# A nanobody against a HicA-family toxin

A glutamate on a helix, offering both a charged side chain and backbone groups for hydrogen bonding, was the most distinctive residue of this site. The target was a bacterial addiction module toxin of the HicA family, and the binder was a nanobody.

Target sequence: MLAISPLNCLPENTPSPTAFTADGYSFTPELIRLLREAGCKFERPGKGDHDIWFSPITGVRFPVDHKIKSRHTANAVLKQAGLPKGF

Starting nanobody: QVKLQQSGGGLVQPGGSLRLSCAASESIYSSDVLGWYRQAPGNQRELVATILSSGVLLYADSVKGRFTISRDNAKNTVYLQMNNLEPGDTAVYYCNLLRRLGYGNYRNYWGQGTQVTVSS

A model of the two together, with the target as the first chain:
Amino acid sequence: MLAISPLNCLPENTPSPTAFTADGYSFTPELIRLLREAGCKFERPGKGDHDIWFSPITGVRFPVDHKIKSRHTANAVLKQAGLPKGF
Amino acid sequence: QVKLQQSGGGLVQPGGSLRLSCAASESIYSSDVLGWYRQAPGNQRELVATILSSGVLLYADSVKGRFTISRDNAKNTVYLQMNNLEPGDTAVYYCNLLRRLGYGNYRNYWGQGTQVTVSS
């Protein structure tokens, strides 16, 4: 692989393009869209493979994994944000 | 400063219906996030239904198919139509308006609460 990262910087809620084999389906892009529509915002990168988000609904900061493979995990994030299930 | 005035609620039998209203003192923006929450004794406040800034509707699983959130922009009012009420729906219901102020800032506005009691 050349020095180019396989993930370009893209706007939030855009599926990650790839110059190699696709990673498969992730709930994270649609989850991020719902979080933003509810007033939640990205705050900072977390340690490891997640970002830290903030909910104005609950006043709570919570992790959002970069690739969420489970509907239950995506709904658990919505619950931390103070939102009902969306998956 | 937005003030939210709630009306509706009361005592109903299981299977009954109620319509909650929440009138805003100012225009409701299309970008506002609107919600109905409830809190029963001994429980945390939970989101029941919301209209997201995109217009997407989300409902708690416990109320899907029975409750409908809506808005009337001409009246600056948010509604919660509650059908097929069950004893588990007994709670104080609150309306909420979340307004973005720009640059990641926001303001929550809450109604005063109205009791809904479903007794068999």

Numbering runs sequentially along each chain, with no antibody scheme. Structures were computed and each change was judged from the modelled interface, so nothing here was measured.

At the start, the nanobody's CDR2 met that glutamate, Glu37, and its neighbor Ala38. CDR3 lay against the target's Pro56, while framework residues reached the target's Ile57, Leu83, Pro84 and Lys85. Every substitution was made in the binder, on the best design so far, called the reference.

## Trial 1: S54L

S54L, in CDR2, was predicted to be deleterious. Ser54 had packed against the target's Glu37 and hydrogen-bonded to it. Leucine has no hydroxyl, which may have mattered in this setting, but the variant could not be placed reliably.

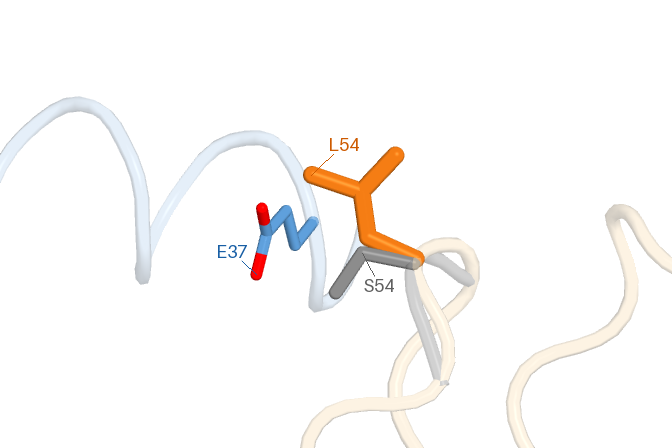
S54L beside target Glu37, overlaid on the earlier pose, with the old side chain gray, the new one orange and the target blue. Only one of the repeated predictions is pictured each time, with dashes for its possible hydrogen bonds; the text follows the consensus of the predictions, so the two can differ.

## Trial 2: Y106W

Y106W came out behind in the prediction. Tyr106, in CDR3, had rested on the target's Pro56. Either aromatic ring can pack on proline, and with no dependable pose for the variant, the cause remained unclear.

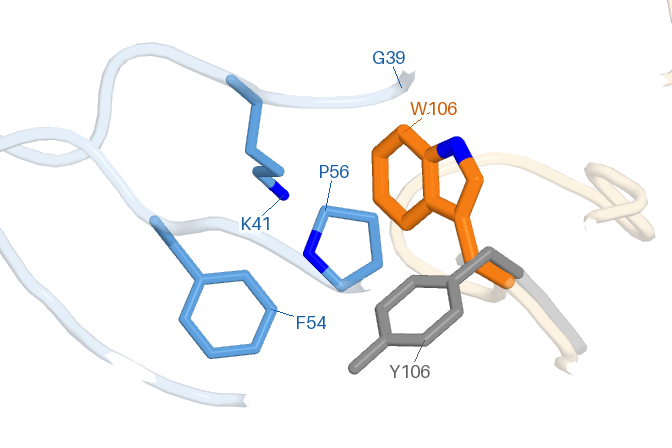
Y106W overlaid on the earlier pose, with target Gly39, Lys41, Phe54 and Pro56.

## Trial 3: Y59W

The predicted effect of Y59W was negative. Tyr59, in CDR2, had only grazed the target's Pro84. So marginal a contact hardly explained why the larger ring left the binding mode uncertain.

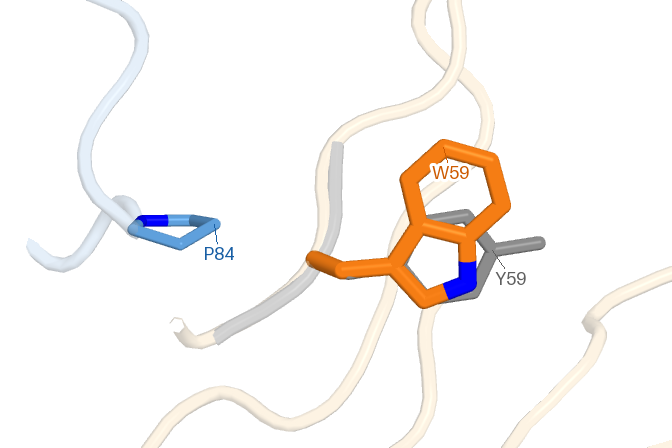
Y59W overlaid on the earlier pose, near target Pro84.

## Trial 4: L52N

L52N was expected to reduce affinity sharply. Leu52, in CDR2, had packed on the target's Glu37 and Ala38. A shorter, polar asparagine probably covered this stretch of helix poorly, and no convincing complex emerged.

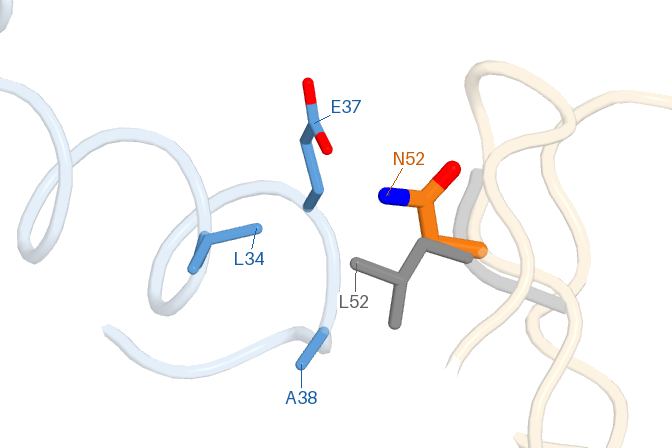
L52N overlaid on the earlier pose, with target Leu34, Glu37 and Ala38.

## Trial 5: V56T

V56T was predicted to be beneficial and became the reference. Val56, in CDR2, had merely brushed the target's Glu37, whereas threonine hydrogen-bonded to it. Exchanging a methyl for a hydroxyl apparently gave the glutamate a polar partner with little change of shape.

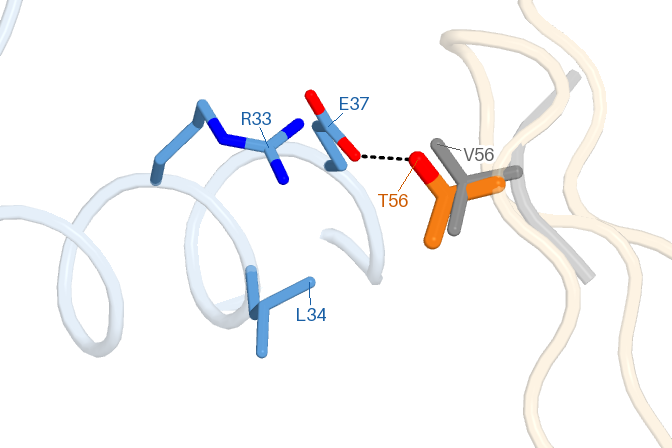
V56T with target Arg33, Leu34 and Glu37.

## Trial 6: T50H and S54Y

Together, T50H and S54Y fell far behind in the prediction. In CDR2, Thr50 had scarcely reached the target's Pro84, and Ser54 had bonded to Glu37. Two rings in place of small side chains may have crowded the interface, but the pose was unresolved and neither could be singled out.

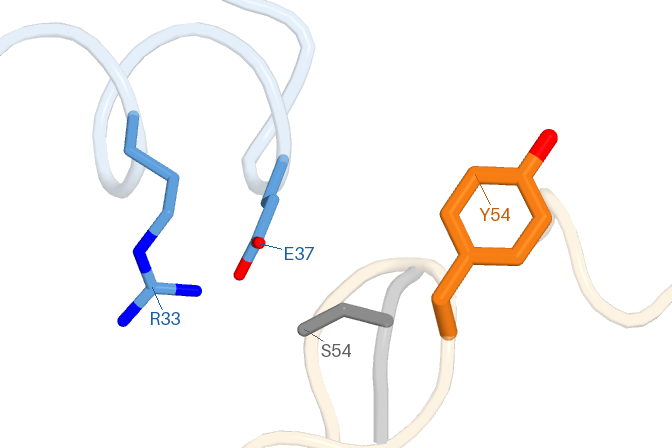
S54Y overlaid on the earlier pose, with target Arg33 and Glu37.

## Trial 7: L52I and Y106S

Pairing L52I with Y106S was predicted to be very harmful. Leu52 had covered the target's Glu37 and Ala38, and Tyr106 its Gly39 and Pro56. Altered branching at one patch and a missing ring at the other could each have weakened packing; the variant had no reliable placement.

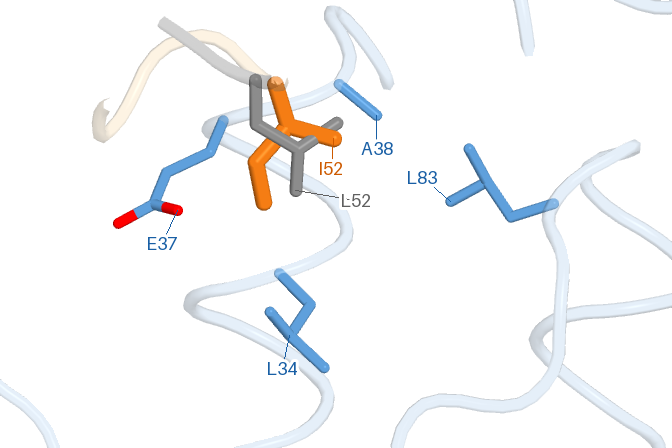
L52I overlaid on the earlier pose, with target Leu34, Glu37, Ala38 and Leu83.

## Trial 8: S54F

For S54F, the predicted effect was strongly negative. The nanobody adopted a different pose, in which Phe54 made no consistent target contact. The rigid ring may have fitted poorly where serine had bonded to the target's Glu37.

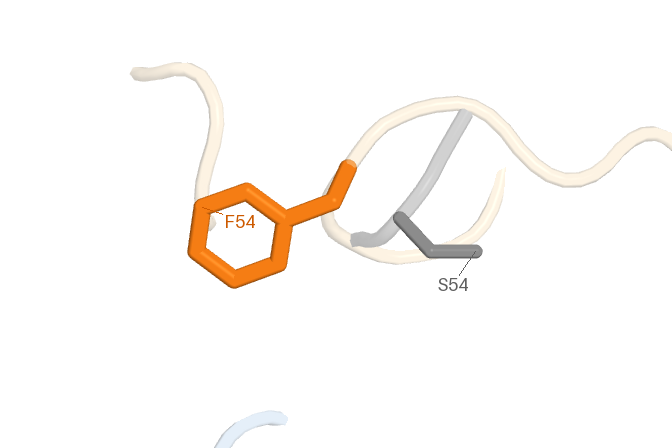
S54F with the old binder laid onto the new pose and no target residue near enough to draw.

## Trial 9: Y106W and N108H

Y106W with N108H came out ahead in the prediction, and both were carried forward. Trp106 packed on the target's Gly39 and Pro56, as tyrosine had. Asn108, also in CDR3, had retained only a glancing contact with Pro56 in the reference; histidine hydrogen-bonded to the backbone of Pro56 and Ile57 and packed on Ile57.

A ring that both bonds and packs plausibly suited this target loop. However, N108H was never tested alone, and Thr56 had entered the binder since trial 2, so the gain belonged to the pair.

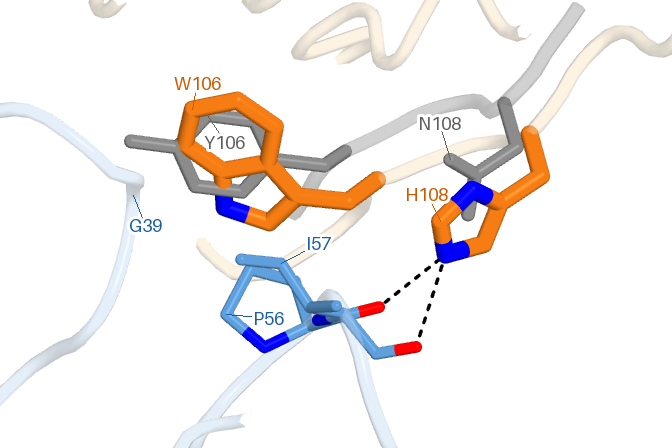
Y106W and N108H with target Gly39, Pro56 and Ile57.

## Trial 10: S54D

S54D was predicted to be strongly deleterious. It replaced a hydrogen-bond partner of the target's Glu37 with another carboxylate. Repulsion between like charges was a likely cause, though no trustworthy pose was available to check.

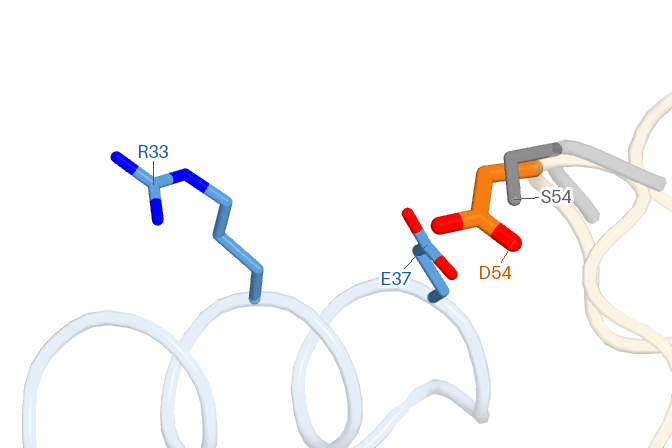
S54D overlaid on the earlier pose, with target Arg33 and Glu37.

## Trial 11: L98Y

The prediction put L98Y, in CDR3, far behind. Tyrosine kept leucine's packing on the target's Pro56 and Ile57 and added a hydrogen bond to the Pro56 backbone, but the binder's His108 lost its own bond there. The new bond seemed to displace an existing one, perhaps because a ring was too bulky here.

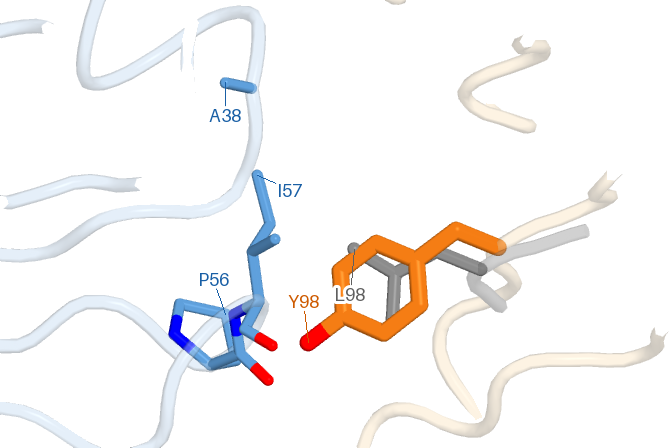
L98Y with target Ala38, Pro56 and Ile57.

## Trial 12: S54I and L98H

S54I plus L98H was expected to reduce affinity greatly. The pair removed the serine hydroxyl at the target's Glu37 and put a polar ring where leucine had packed on Pro56 and Ile57. The modelled complex was too uncertain to show which mattered.

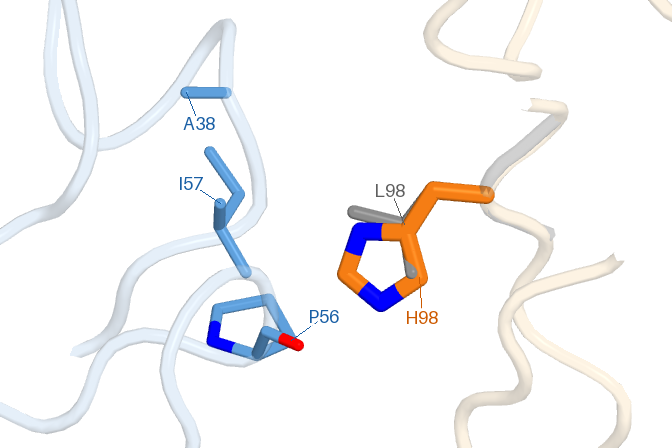
L98H overlaid on the earlier pose, with target Ala38, Pro56 and Ile57.

## Trial 13: L52I and S54R

L52I and S54R had a large negative predicted effect. Ile52 still packed on the target's Glu37 and Ala38, but Arg54 hardly reached Glu37, losing serine's hydrogen bond without forming a salt bridge. Opposite charge evidently did not ensure pairing, although L52I may also have contributed.

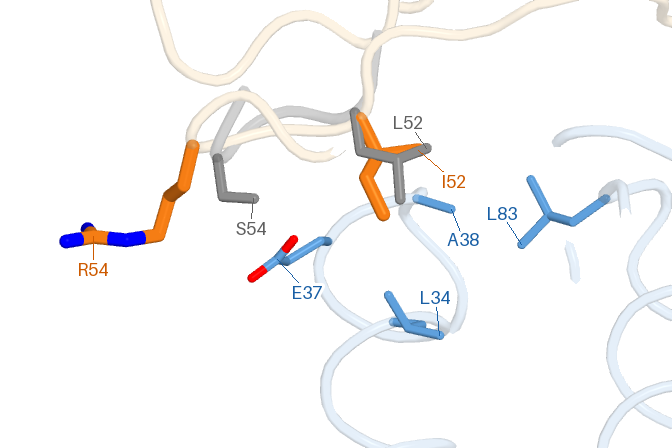
L52I and S54R with target Leu34, Glu37, Ala38 and Leu83.

## Trial 14: L58G

L58G, in CDR2, was predicted to be highly deleterious. Leu58 had packed on the target's Pro84. Glycine removed that hydrophobic surface and may have loosened the backbone, and the nanobody no longer docked convincingly.

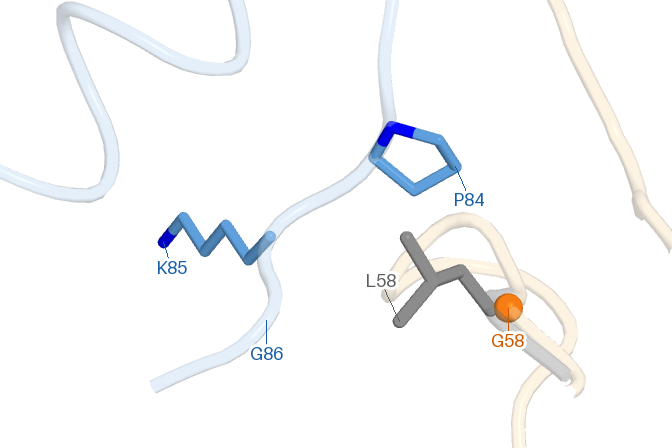
L58G overlaid on the earlier pose, with target Pro84, Lys85 and Gly86.

## Trial 15: T50S

T50S finished far behind in the prediction. Threonine's faint contact with the target's Pro84 gave way to no persistent contact, while the binder's Leu58 gained packing on Leu83. These shifts did not explain so large a loss; the threonine methyl may have supported neighboring binder residues.

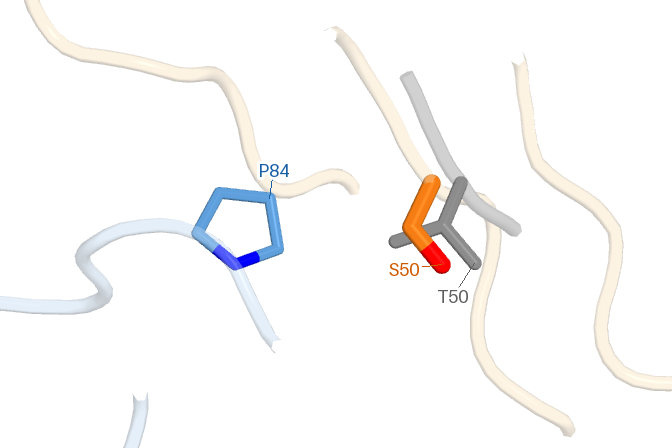
T50S near target Pro84.

## Trial 16: S54L

Made on the current reference, S54L was expected to enhance affinity and was kept. Leucine packed on the target's Glu37 and hydrogen-bonded to it through its own backbone. The binder's Thr56 also gained a backbone hydrogen bond to Glu37 and packing on the target's Leu34.

The same substitution had lost in trial 1, before V56T, Y106W and N108H were present. With Thr56 supplying a hydroxyl, the serine may have become dispensable, although the CDR3 changes could also have mattered.

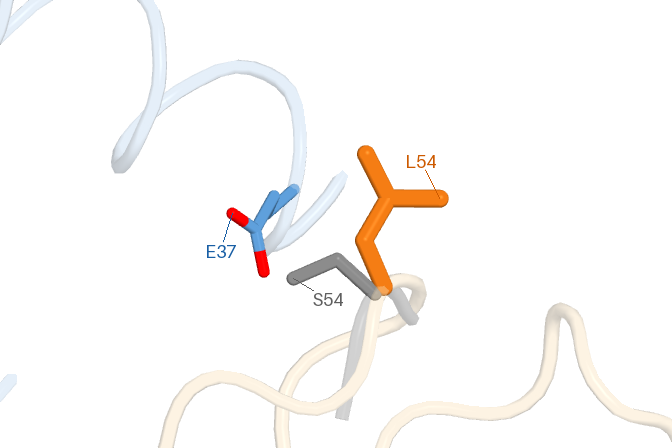
S54L with target Glu37.

## Trial 17: V33I

V33I, in CDR1, was predicted to be helpful and joined the reference. Isoleucine packed on the target's Ala38 as valine had, and the binder's Leu98 regained packing on Ile57. The extra carbon presumably filled the space over the small alanine more snugly.

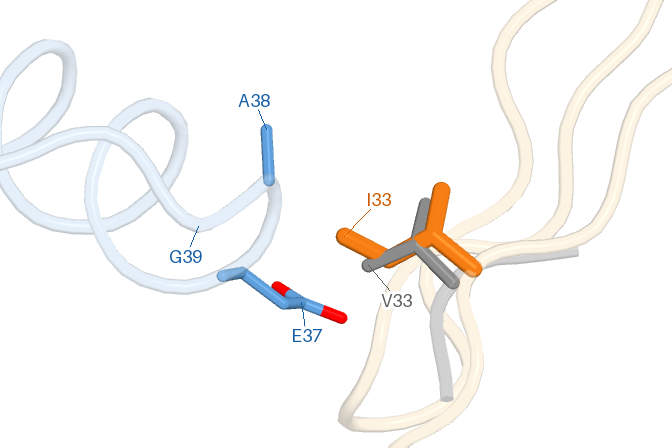
V33I with target Glu37, Ala38 and Gly39.

## Trial 18: T56I

T56I was predicted to be very harmful. Isoleucine packed on the target's Leu34 and Glu37 but made neither of threonine's hydrogen bonds to the glutamate. Elsewhere in the binder, Leu54 lost its backbone bond to Glu37, Ser53 its packing on Glu37, and Leu58 its packing on Leu83. As in trial 5, the hydroxyl appeared important, here seemingly for seating much of CDR2.

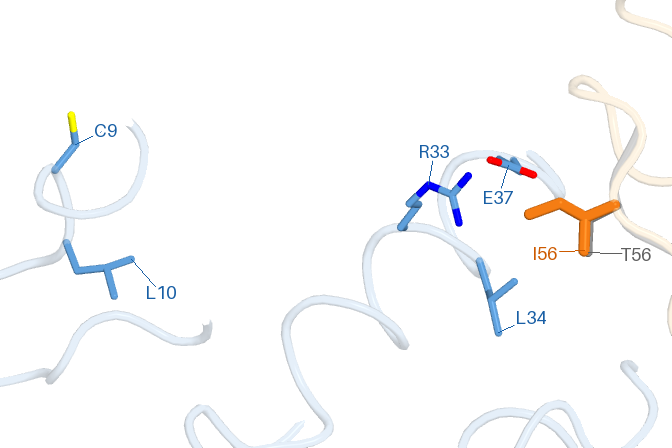
T56I with target Arg33, Leu34 and Glu37.

## Trial 19: L58I

L58I came out far behind in the prediction. Leucine had spanned the target's Leu83 and Pro84, whereas isoleucine packed only on Pro84. The binder's Leu47 picked up Leu83, apparently without compensating. Branching nearer the backbone may have given position 58 the wrong shape.

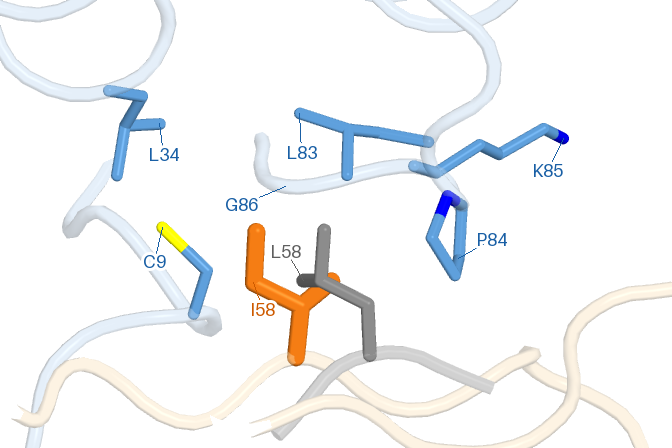
L58I with target Leu34, Leu83, Pro84 and Lys85.

## The resulting design

The best design was the reference from trial 17, carrying V33I, S54L, V56T, Y106W and N108H. It came out far ahead of the start in the prediction, with a confidently modelled interface.

Final nanobody: QVKLQQSGGGLVQPGGSLRLSCAASESIYSSDILGWYRQAPGNQRELVATILSLGTLLYADSVKGRFTISRDNAKNTVYLQMNNLEPGDTAVYYCNLLRRLGYGNWRHYWGQGTQVTVSS

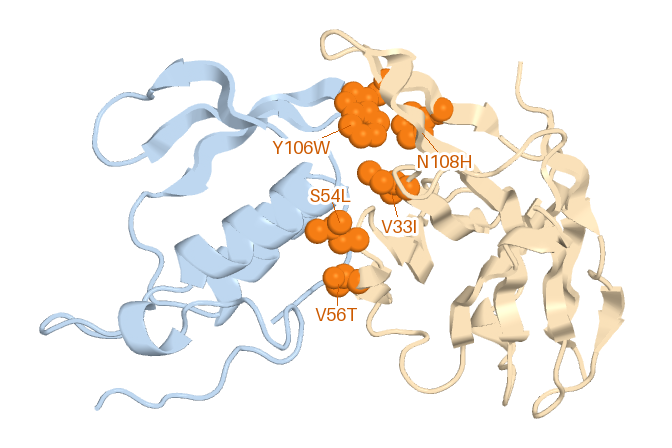
The final complex, with the target pale blue, the binder pale orange and side chains that differ from the start as orange spheres.

## What this target wants

At the target's Glu37, the predictions favored neutral hydrogen-bond partners: the binder's Ser53, the Thr56 hydroxyl and the CDR2 backbone. Leu52 and Ile33 supplied aliphatic cover for the target's Ala38. Leucine was preferred at binder position 54 only once Thr56, Trp106 and His108 were present; variants with aromatic or charged residues there all fared badly.

At the target's Pro56 and Ile57, the predictions favored Leu98 for packing, with Trp106 and His108 as a pair, one covering Gly39 and Pro56 and the other bonding to the loop backbone. At the target's Leu83 and Pro84, they favored Leu58 over glycine or isoleucine. The framework's Leu47 packed on Pro84 and its Asp61 formed a salt bridge with Lys85, though neither was varied.

The predictions argued against a purely hydrophobic residue at binder position 56, rings at 98, and replacing Thr50, Leu52 or Tyr59 with the residues tried. Even conservative substitutions could be costly, and a substitution's predicted value could depend on the rest of the binder.